# Designing an antibody Fv against a Prevotella AraC-type protein

The target is an AraC-type DNA-binding protein from Prevotella sp. tc2-28, possibly one domain of it: MCICTHKLSINCNMFSLVPIHFTEHHDVGFYASQLCITPRYLSQIAREVSGRTVVDYINQMLLMETSYLLQQTSLPIADIAVRLHFSETASLTRFFTRMKGVNPREFRKGR

The starting Fv, numbered sequentially along each chain: VH: EVKLVESEGGLVQPGSSMKFSCTASGFTFDNSLMAWVRQVPGKGLEWVANILDIINYTDYLDSLKSRFIISRDNAKNILYLQMSSLKSEDTATYYCARNKPRGALGYWGQGTTLTVSS VL: DIVMTQSQKFMSTSVGDRVSVTCKASQNIRDNLAWYQQKPGQSPKALIYSASNRASGVPDRFTGSGSGTDFTLTINNVQSEDLAYFCQQFFFFRYTFGGGTKLEIK

Predicted complex (target, then binder):
Amino acid sequence: MCICTHKLSINCNMFSLVPIHFTEHHDVGFYASQLCITPRYLSQIAREVSGRTVVDYINQMLLMETSYLLQQTSLPIADIAVRLHFSETASLTRFFTRMKGVNPREFRKGR
Amino acid sequence: EVKLVESEGGLVQPGSSMKFSCTASGFTFDNSLMAWVRQVPGKGLEWVANILDIINYTDYLDSLKSRFIISRDNAKNILYLQMSSLKSEDTATYYCARNKPRGALGYWGQGTTLTVSS
Amino acid sequence: DIVMTQSQKFMSTSVGDRVSVTCKASQNIRDNLAWYQQKPGQSPKALIYSASNRASGVPDRFTGSGSGTDFTLTINNVQSEDLAYFCQQFFFFRYTFGGGTKLEIK
Repeated sequence: MCICTHKLSINCNMFSLVPIHFTEHHDVGFYASQLCITPRYLSQIAREVSGRTVVDYINQMLLMETSYLLQQTSLPIADIAVRLHFSETASLTRFFTRMKGVNPREFRKGR
Repeated sequence: EVKLVESEGGLVQPGSSMKFSCTASGFTFDNSLMAWVRQVPGKGLEWVANILDIINYTDYLDSLKSRFIISRDNAKNILYLQMSSLKSEDTATYYCARNKPRGALGYWGQGTTLTVSS
Repeated sequence: DIVMTQSQKFMSTSVGDRVSVTCKASQNIRDNLAWYQQKPGQSPKALIYSASNRASGVPDRFTGSGSGTDFTLTINNVQSEDLAYFCQQFFFFRYTFGGGTKLEIK
């Protein structure tokens, strides 16, 4: 069921939904369902507009938040993974290393 | 042969309302991310608003969102900017623009000038 | 909000020179940056998109470089008509422009 079923919702769009839900919903499917369109169609639009996929947009939000928590808090990496709804600490570590080129522990030490 | 043509500008008093239109041709308008950008005389460019109708997306410069409304008529290929409660700082040349190539405004209208003067 | 800073407002140069115009983003925007040229009385013209890709019809004397926060537009063989240059970010689906750099040709 899409959240955007109310015709009077002015801010029901991907760019309003992603900042609200990105820590809990990492997948294109959630956002596409909220907009009552297919994931393929939503991803096609994002690529045509920006040259980036919806997944890339979500991942950049997650990377920014992970980087913030690593630098500005002392939370264990496992607790960051839980807070950002990664299935395991290893999943967060693999994601972060892929995006930044260094693992979360090394990133935190280097600032 | 992409063309963007803004409606005629004008001189208005503070507190007035004004609506600009931009007639588009030479491309598939319905799927295009369109924007309004303004330029105050002697200053740089300032993004005003953008719209991509097929995903119900509109967004505005934060200071303008209470007074400016972007809209479009896809049947007529017209982009609109409704401006209300106009202030002297809204004096600028307003450009209609299209987001292509991706991430850039590659197509611009000729610009239309709004002067808000007491 | 992402702020785009062009620290040099004016630059003096001569026809045939090589000039570098710089732009700094307040946060990492990857390659989501465009450069524009504006001549007096005209609309802006896109030169570079995605930090380094020349727009259609733009001469190869214009070169974009950089990523992250620091970006450069290099203009080789400056012409008598090269006037103002603006950077612009498009990241998280919003546009922000730098304040511009005006070339004064001597």

Nothing here has been measured, and every structure and outcome comes from a computer prediction.

## CDR-H2, CDR-L1 and the patch around R52

Design 1 makes the edits H:I54V and L:R30W (H: and L: mark the binder's heavy and light chains; target residues have no prefix). It is predicted to bind better than the start, which the model cannot place reliably. H:V54 now rests against I45, while L:W30 lies across R52, D56, Y57 and Q60. Tryptophan plausibly offers a broad surface while removing a positive charge near R52, though either edit could be responsible. Both carry forward in the running best.

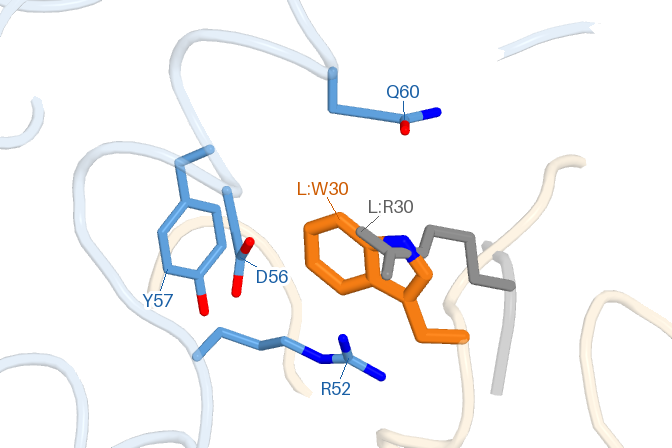
L:R30W, with the old side chain in gray, the new one in orange, and target residues R52, D56, Y57 and Q60 in blue. These views use one predicted model apiece and draw its polar contacts as dashes; the text goes by what most predictions agree on, which may be fewer bonds.

Design 2 adds H:Y57A and L:D31L, and is far less likely to bind than the running best, by the model. H:Y57 had leaned on N13 and F15, and L:D31 had formed a salt bridge with R52. Now no dependable arrangement emerges, perhaps because alanine lacks the reach or leucine the charge. Both edits are dropped.

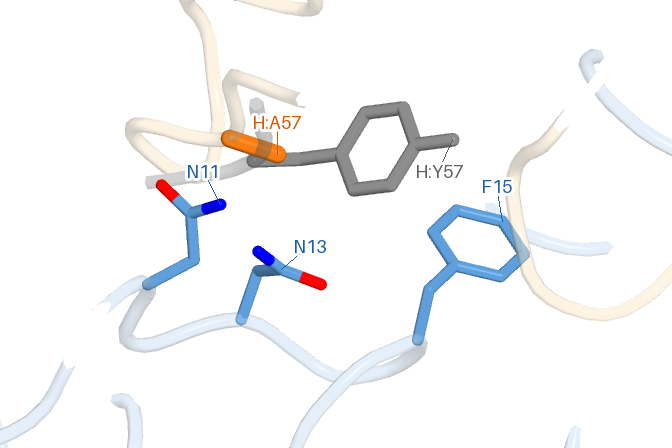
H:Y57A beside the target's N11, N13 and F15.

## CDR-L3 and the surface around V49

With L:F90I and L:F92L, design 3 is predicted to bind much worse. In the running best, L:F90 covers V49 and S50, and L:F92 sits among V18, Y57 and M61. Both replacements are hydrophobic, yet the Fv has no settled position, which suggests that shape matters for at least one of these sites. Neither edit is kept.

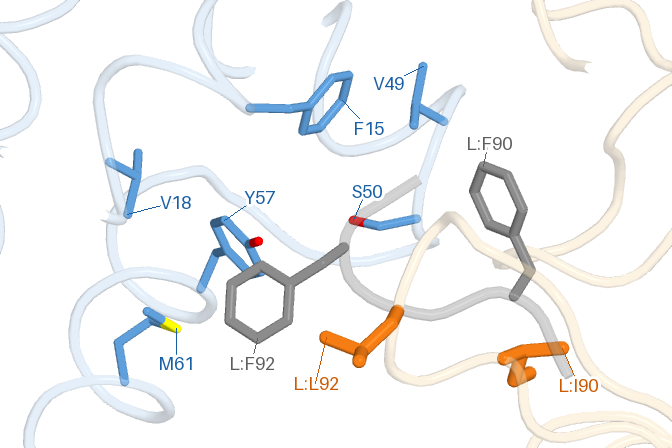
L:F92L and L:F90I with the target's F15, V18, V49, S50, Y57 and M61.

Design 4 combines H:L33V and L:F93L, and the model makes it far less likely to bind. Both original residues touch V49, with L:F93 also meeting F15 and A46. Smaller side chains may leave gaps around this nonpolar patch, although the new complex is too uncertain to show that. Design 1 remains the running best.

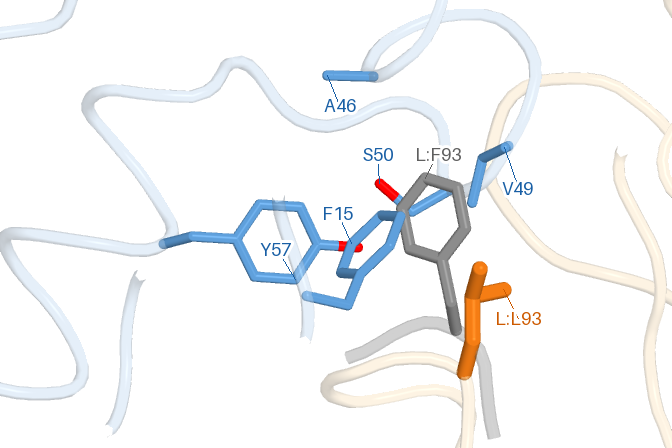
L:F93L among the target's F15, A46, V49, S50 and Y57.

L:D31Y and L:F90S come together in design 5, where predicted binding is much worse. Tyrosine cannot reproduce the salt bridge to R52, and serine offers little to replace the ring over V49 and S50. Either loss could explain why the model finds no convincing fit, and the pair is discarded.

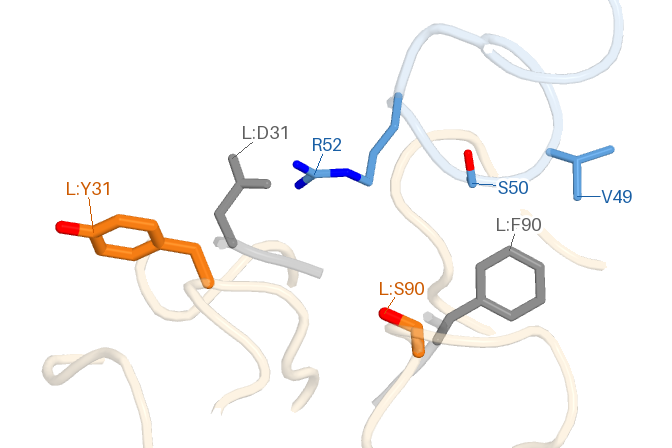
L:F90S and L:D31Y near the target's V49, S50 and R52.

Design 6, carrying H:N99G and L:F90Q, is far less likely to bind, by the model. In the running best, H:N99 in CDR-H3 hydrogen-bonds to the backbone of V49. Glycine has no side chain to do this, and glutamine brings a polar amide to the spot where L:F90 covered that same valine. The docking becomes uncertain, and neither edit stays.

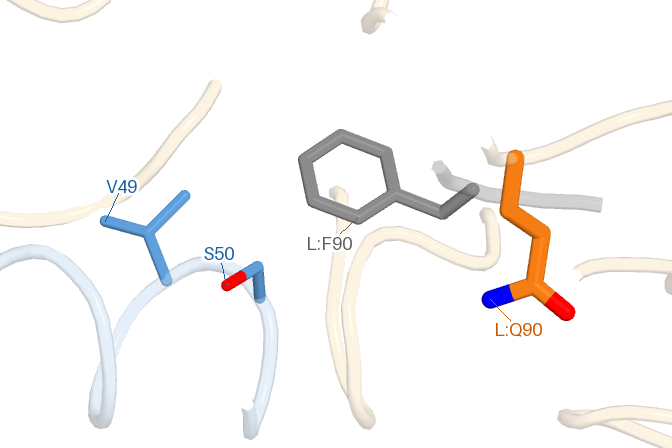
L:F90Q next to the target's V49 and S50.

Design 7 pairs H:L52S with L:F93M and is predicted to bind far worse. H:L52 had only grazed I45 and V49, whereas L:F93 was seated against F15, A46 and V49. Flexible methionine may be a poor substitute for a flat ring, but with two edits and no trustworthy structure, serine could share the blame. Both are set aside.

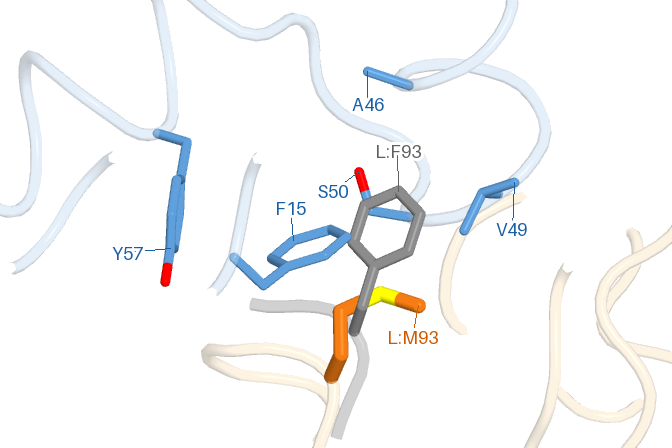
L:F93M with the target's F15, A46, V49, S50 and Y57.

## CDR-H3 and the neighboring loops

H:N99E and H:R102K make design 8 much less likely to bind, by the model. H:N99 had bonded to the V49 backbone while H:R102 lay along S50 and G51, and now the Fv has no clear placement. Charged glutamate cannot donate a hydrogen bond as asparagine can, and lysine keeps arginine's charge without its flat tip. Either difference might matter, and the running best is unchanged.

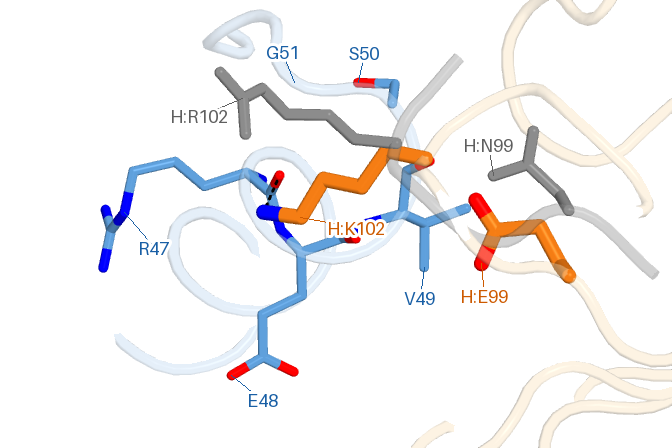
H:R102K and H:N99E alongside the target's R47, E48, V49, S50 and G51.

For design 9, the edits are L:D31Q and L:F91Y, and the prediction is far worse binding. Glutamine removes the charge facing R52, while tyrosine adds a hydroxyl to the ring that rested on Q60. Modest as they look, these edits together leave the model unsure where the Fv sits, and both are dropped.

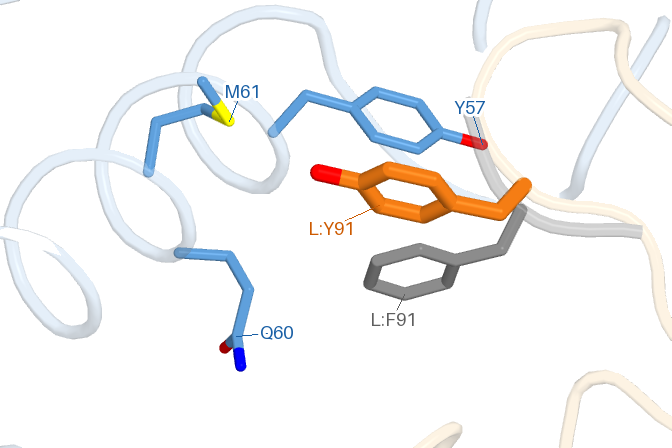
L:F91Y laid onto the earlier design's pose, with the target's Y57, Q60 and M61.

Design 10 introduces H:V54F and L:F90L. By the model, it is far less likely to bind. Phenylalanine may be too bulky where valine met I45, and leucine may cover V49 and S50 less well than a ring. There is no reliable complex to distinguish these ideas, and design 1 stays in place.

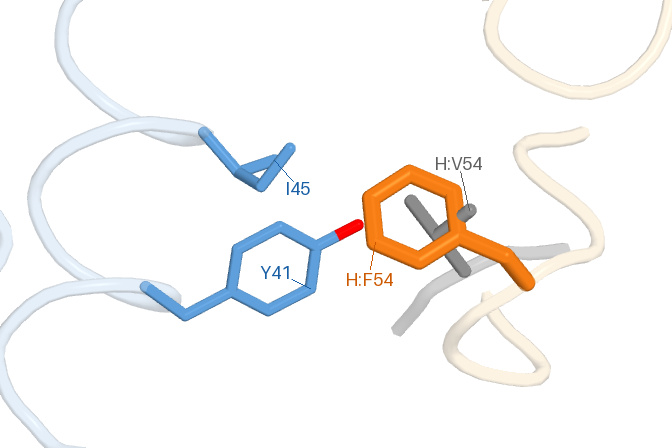
H:V54F overlaid on the earlier design's pose, beside the target's Y41 and I45.

Design 11, with H:N99L and L:D31N, is predicted to bind much worse. Both edits roughly preserve size, but leucine cannot make the side-chain hydrogen bond to V49, and asparagine cannot make the salt bridge to R52. The Fv again lacks a definite position, hinting that size alone is not enough. Neither edit carries forward.

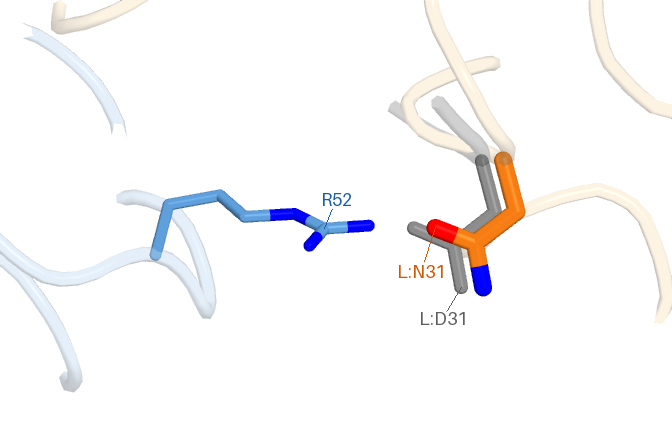
L:D31N placed on the earlier design's pose, near the target's R52.

## CDR-L3, CDR-H2 and the region around F15

Design 12 brings in H:Y57N and L:F92W, and is predicted to bind better than design 1. H:N57 keeps the contacts with N13 and F15, so these do not require a ring. L:W92 retains V18, Y57 and M61, extends to M14, F15, P19 and the target's V54, and hydrogen-bonds to the F15 backbone. Fuller coverage of this hydrophobic patch is a plausible reason for the gain, though the edits are not tested separately. This becomes the running best.

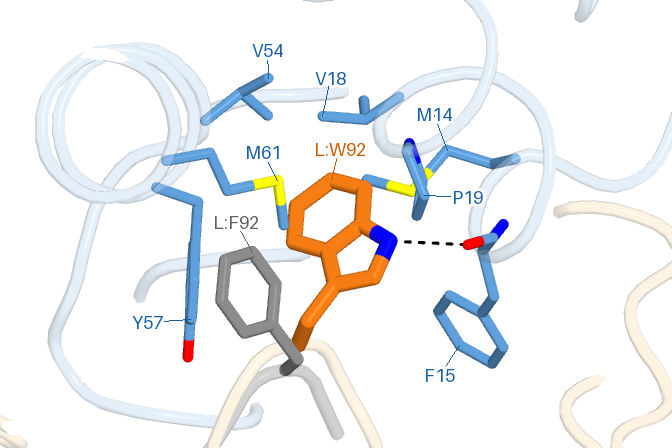
L:F92W among the target's M14, F15, V18, P19, V54, Y57 and M61.

H:P101G and L:W92L give design 13, which is more likely to bind than design 12, by the model. H:P101 had no consistent contact, and glycine just brushes E48 and V49. L:L92 gives up the target's V54 and M61 but holds M14, F15, V18, P19 and Y57, with a hydrogen bond from its own backbone to that of F15.

Elsewhere, H:I55 gains I37 and Y41, and H:N56 bonds to the backbone of the target's L35. Meanwhile H:N57 and L:F93 leave F15, and H:R102 leaves S50. A smaller side chain or a more flexible CDR-H3 may let the whole Fv settle differently. Both edits join the running best.

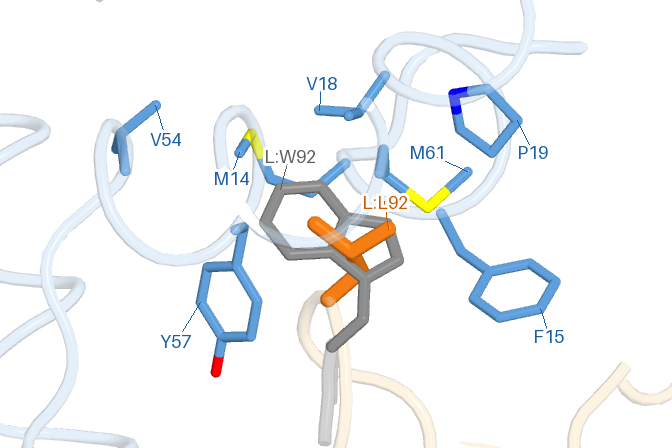
L:W92L with the target's M14, F15, V18, P19, V54, Y57 and M61.

Design 14 applies H:N56S and L:R94K, and predicted binding is far worse than for design 13. Serine loses the bond to L35 and only skims C12, while lysine has no lasting contact where arginine lay against F15. H:V54 and H:I55 come away from Y41, H:I55 also loses I37, and H:I55 and L:F93 pick up F15. Serine may be too short to tether CDR-H2, though lysine could contribute too. The pair is discarded.

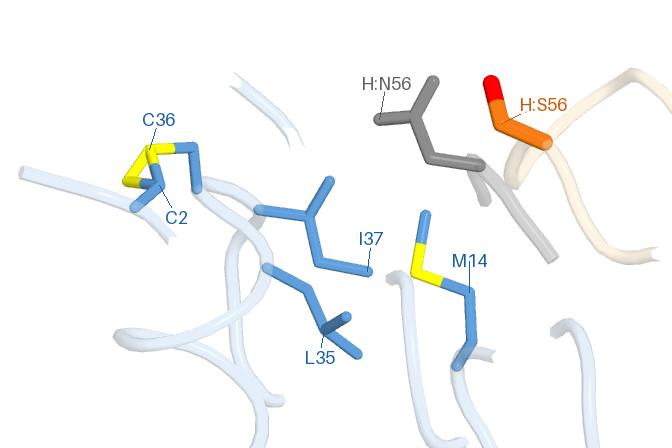
H:N56S with the target's C2, M14, L35, C36 and I37.

With L:D31N and L:L92F, design 15 is much less likely to bind, by the model. L:D31 only grazes R52 in the running best, as does its replacement, so contacts reveal little about that edit. L:F92 reaches M61 but loses M14, P19 and the backbone bond to F15. L:F93 returns to F15, while CDR-H2 lets go of L35, I37 and Y41. This looks like a partial reversal of design 13's rearrangement, and neither edit is kept.

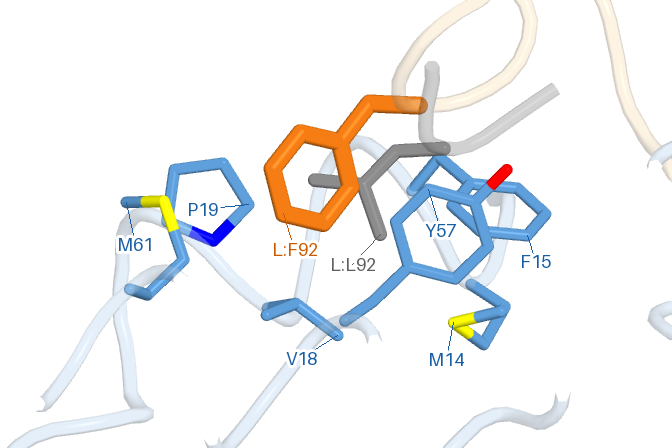
L:L92F among the target's M14, F15, V18, P19, Y57 and M61.

## The interface as a whole

The best overall is design 13: VH: EVKLVESEGGLVQPGSSMKFSCTASGFTFDNSLMAWVRQVPGKGLEWVANILDVINNTDYLDSLKSRFIISRDNAKNILYLQMSSLKSEDTATYYCARNKGRGALGYWGQGTTLTVSS VL: DIVMTQSQKFMSTSVGDRVSVTCKASQNIWDNLAWYQQKPGQSPKALIYSASNRASGVPDRFTGSGSGTDFTLTINNVQSEDLAYFCQQFFLFRYTFGGGTKLEIK

It differs from the start by H:I54V, H:Y57N, H:P101G, L:R30W and L:F92L. It is predicted to bind far better than the start, with moderate confidence in the modelled interface.

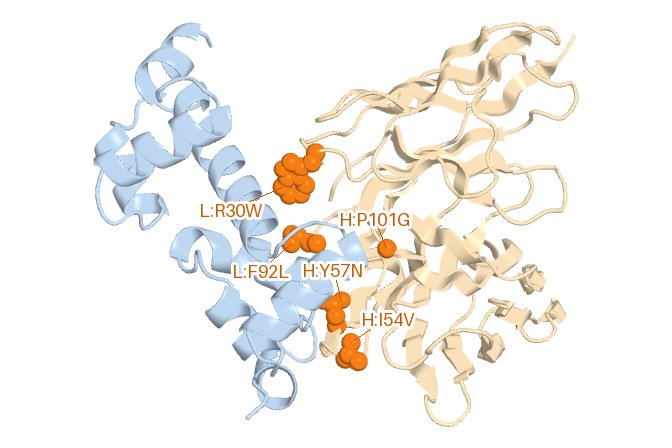
The whole final complex, with the target in pale blue, the binder in pale orange and side chains that differ from the start as orange spheres.

The predictions favor a hydrophobic CDR-L3 at the center: phenylalanine at L:90 over V49 and S50, at L:91 against Y57, Q60 and M61, and at L:93 against M14 and A46. At L:92, facing F15 and V18, context seems to matter, since leucine features in a loss alongside L:F90I and a gain alongside H:P101G.

Around that center, they favor a broad ring at L:30 between R52 and Q60, compact hydrophobic side chains at H:54 and H:55 against Y41, and leucine at H:33 against V49. Asparagines at H:56, H:57 and H:99 supply hydrogen bonds to the target backbone at L35, M14 and V49, respectively.

Because every edit came with a partner, the warnings are strongest where they recur. The predictions argue against removing the rings at L:90 and L:93, replacing the amide at H:99, or neutralizing L:D31, even though its final contact with R52 is faint.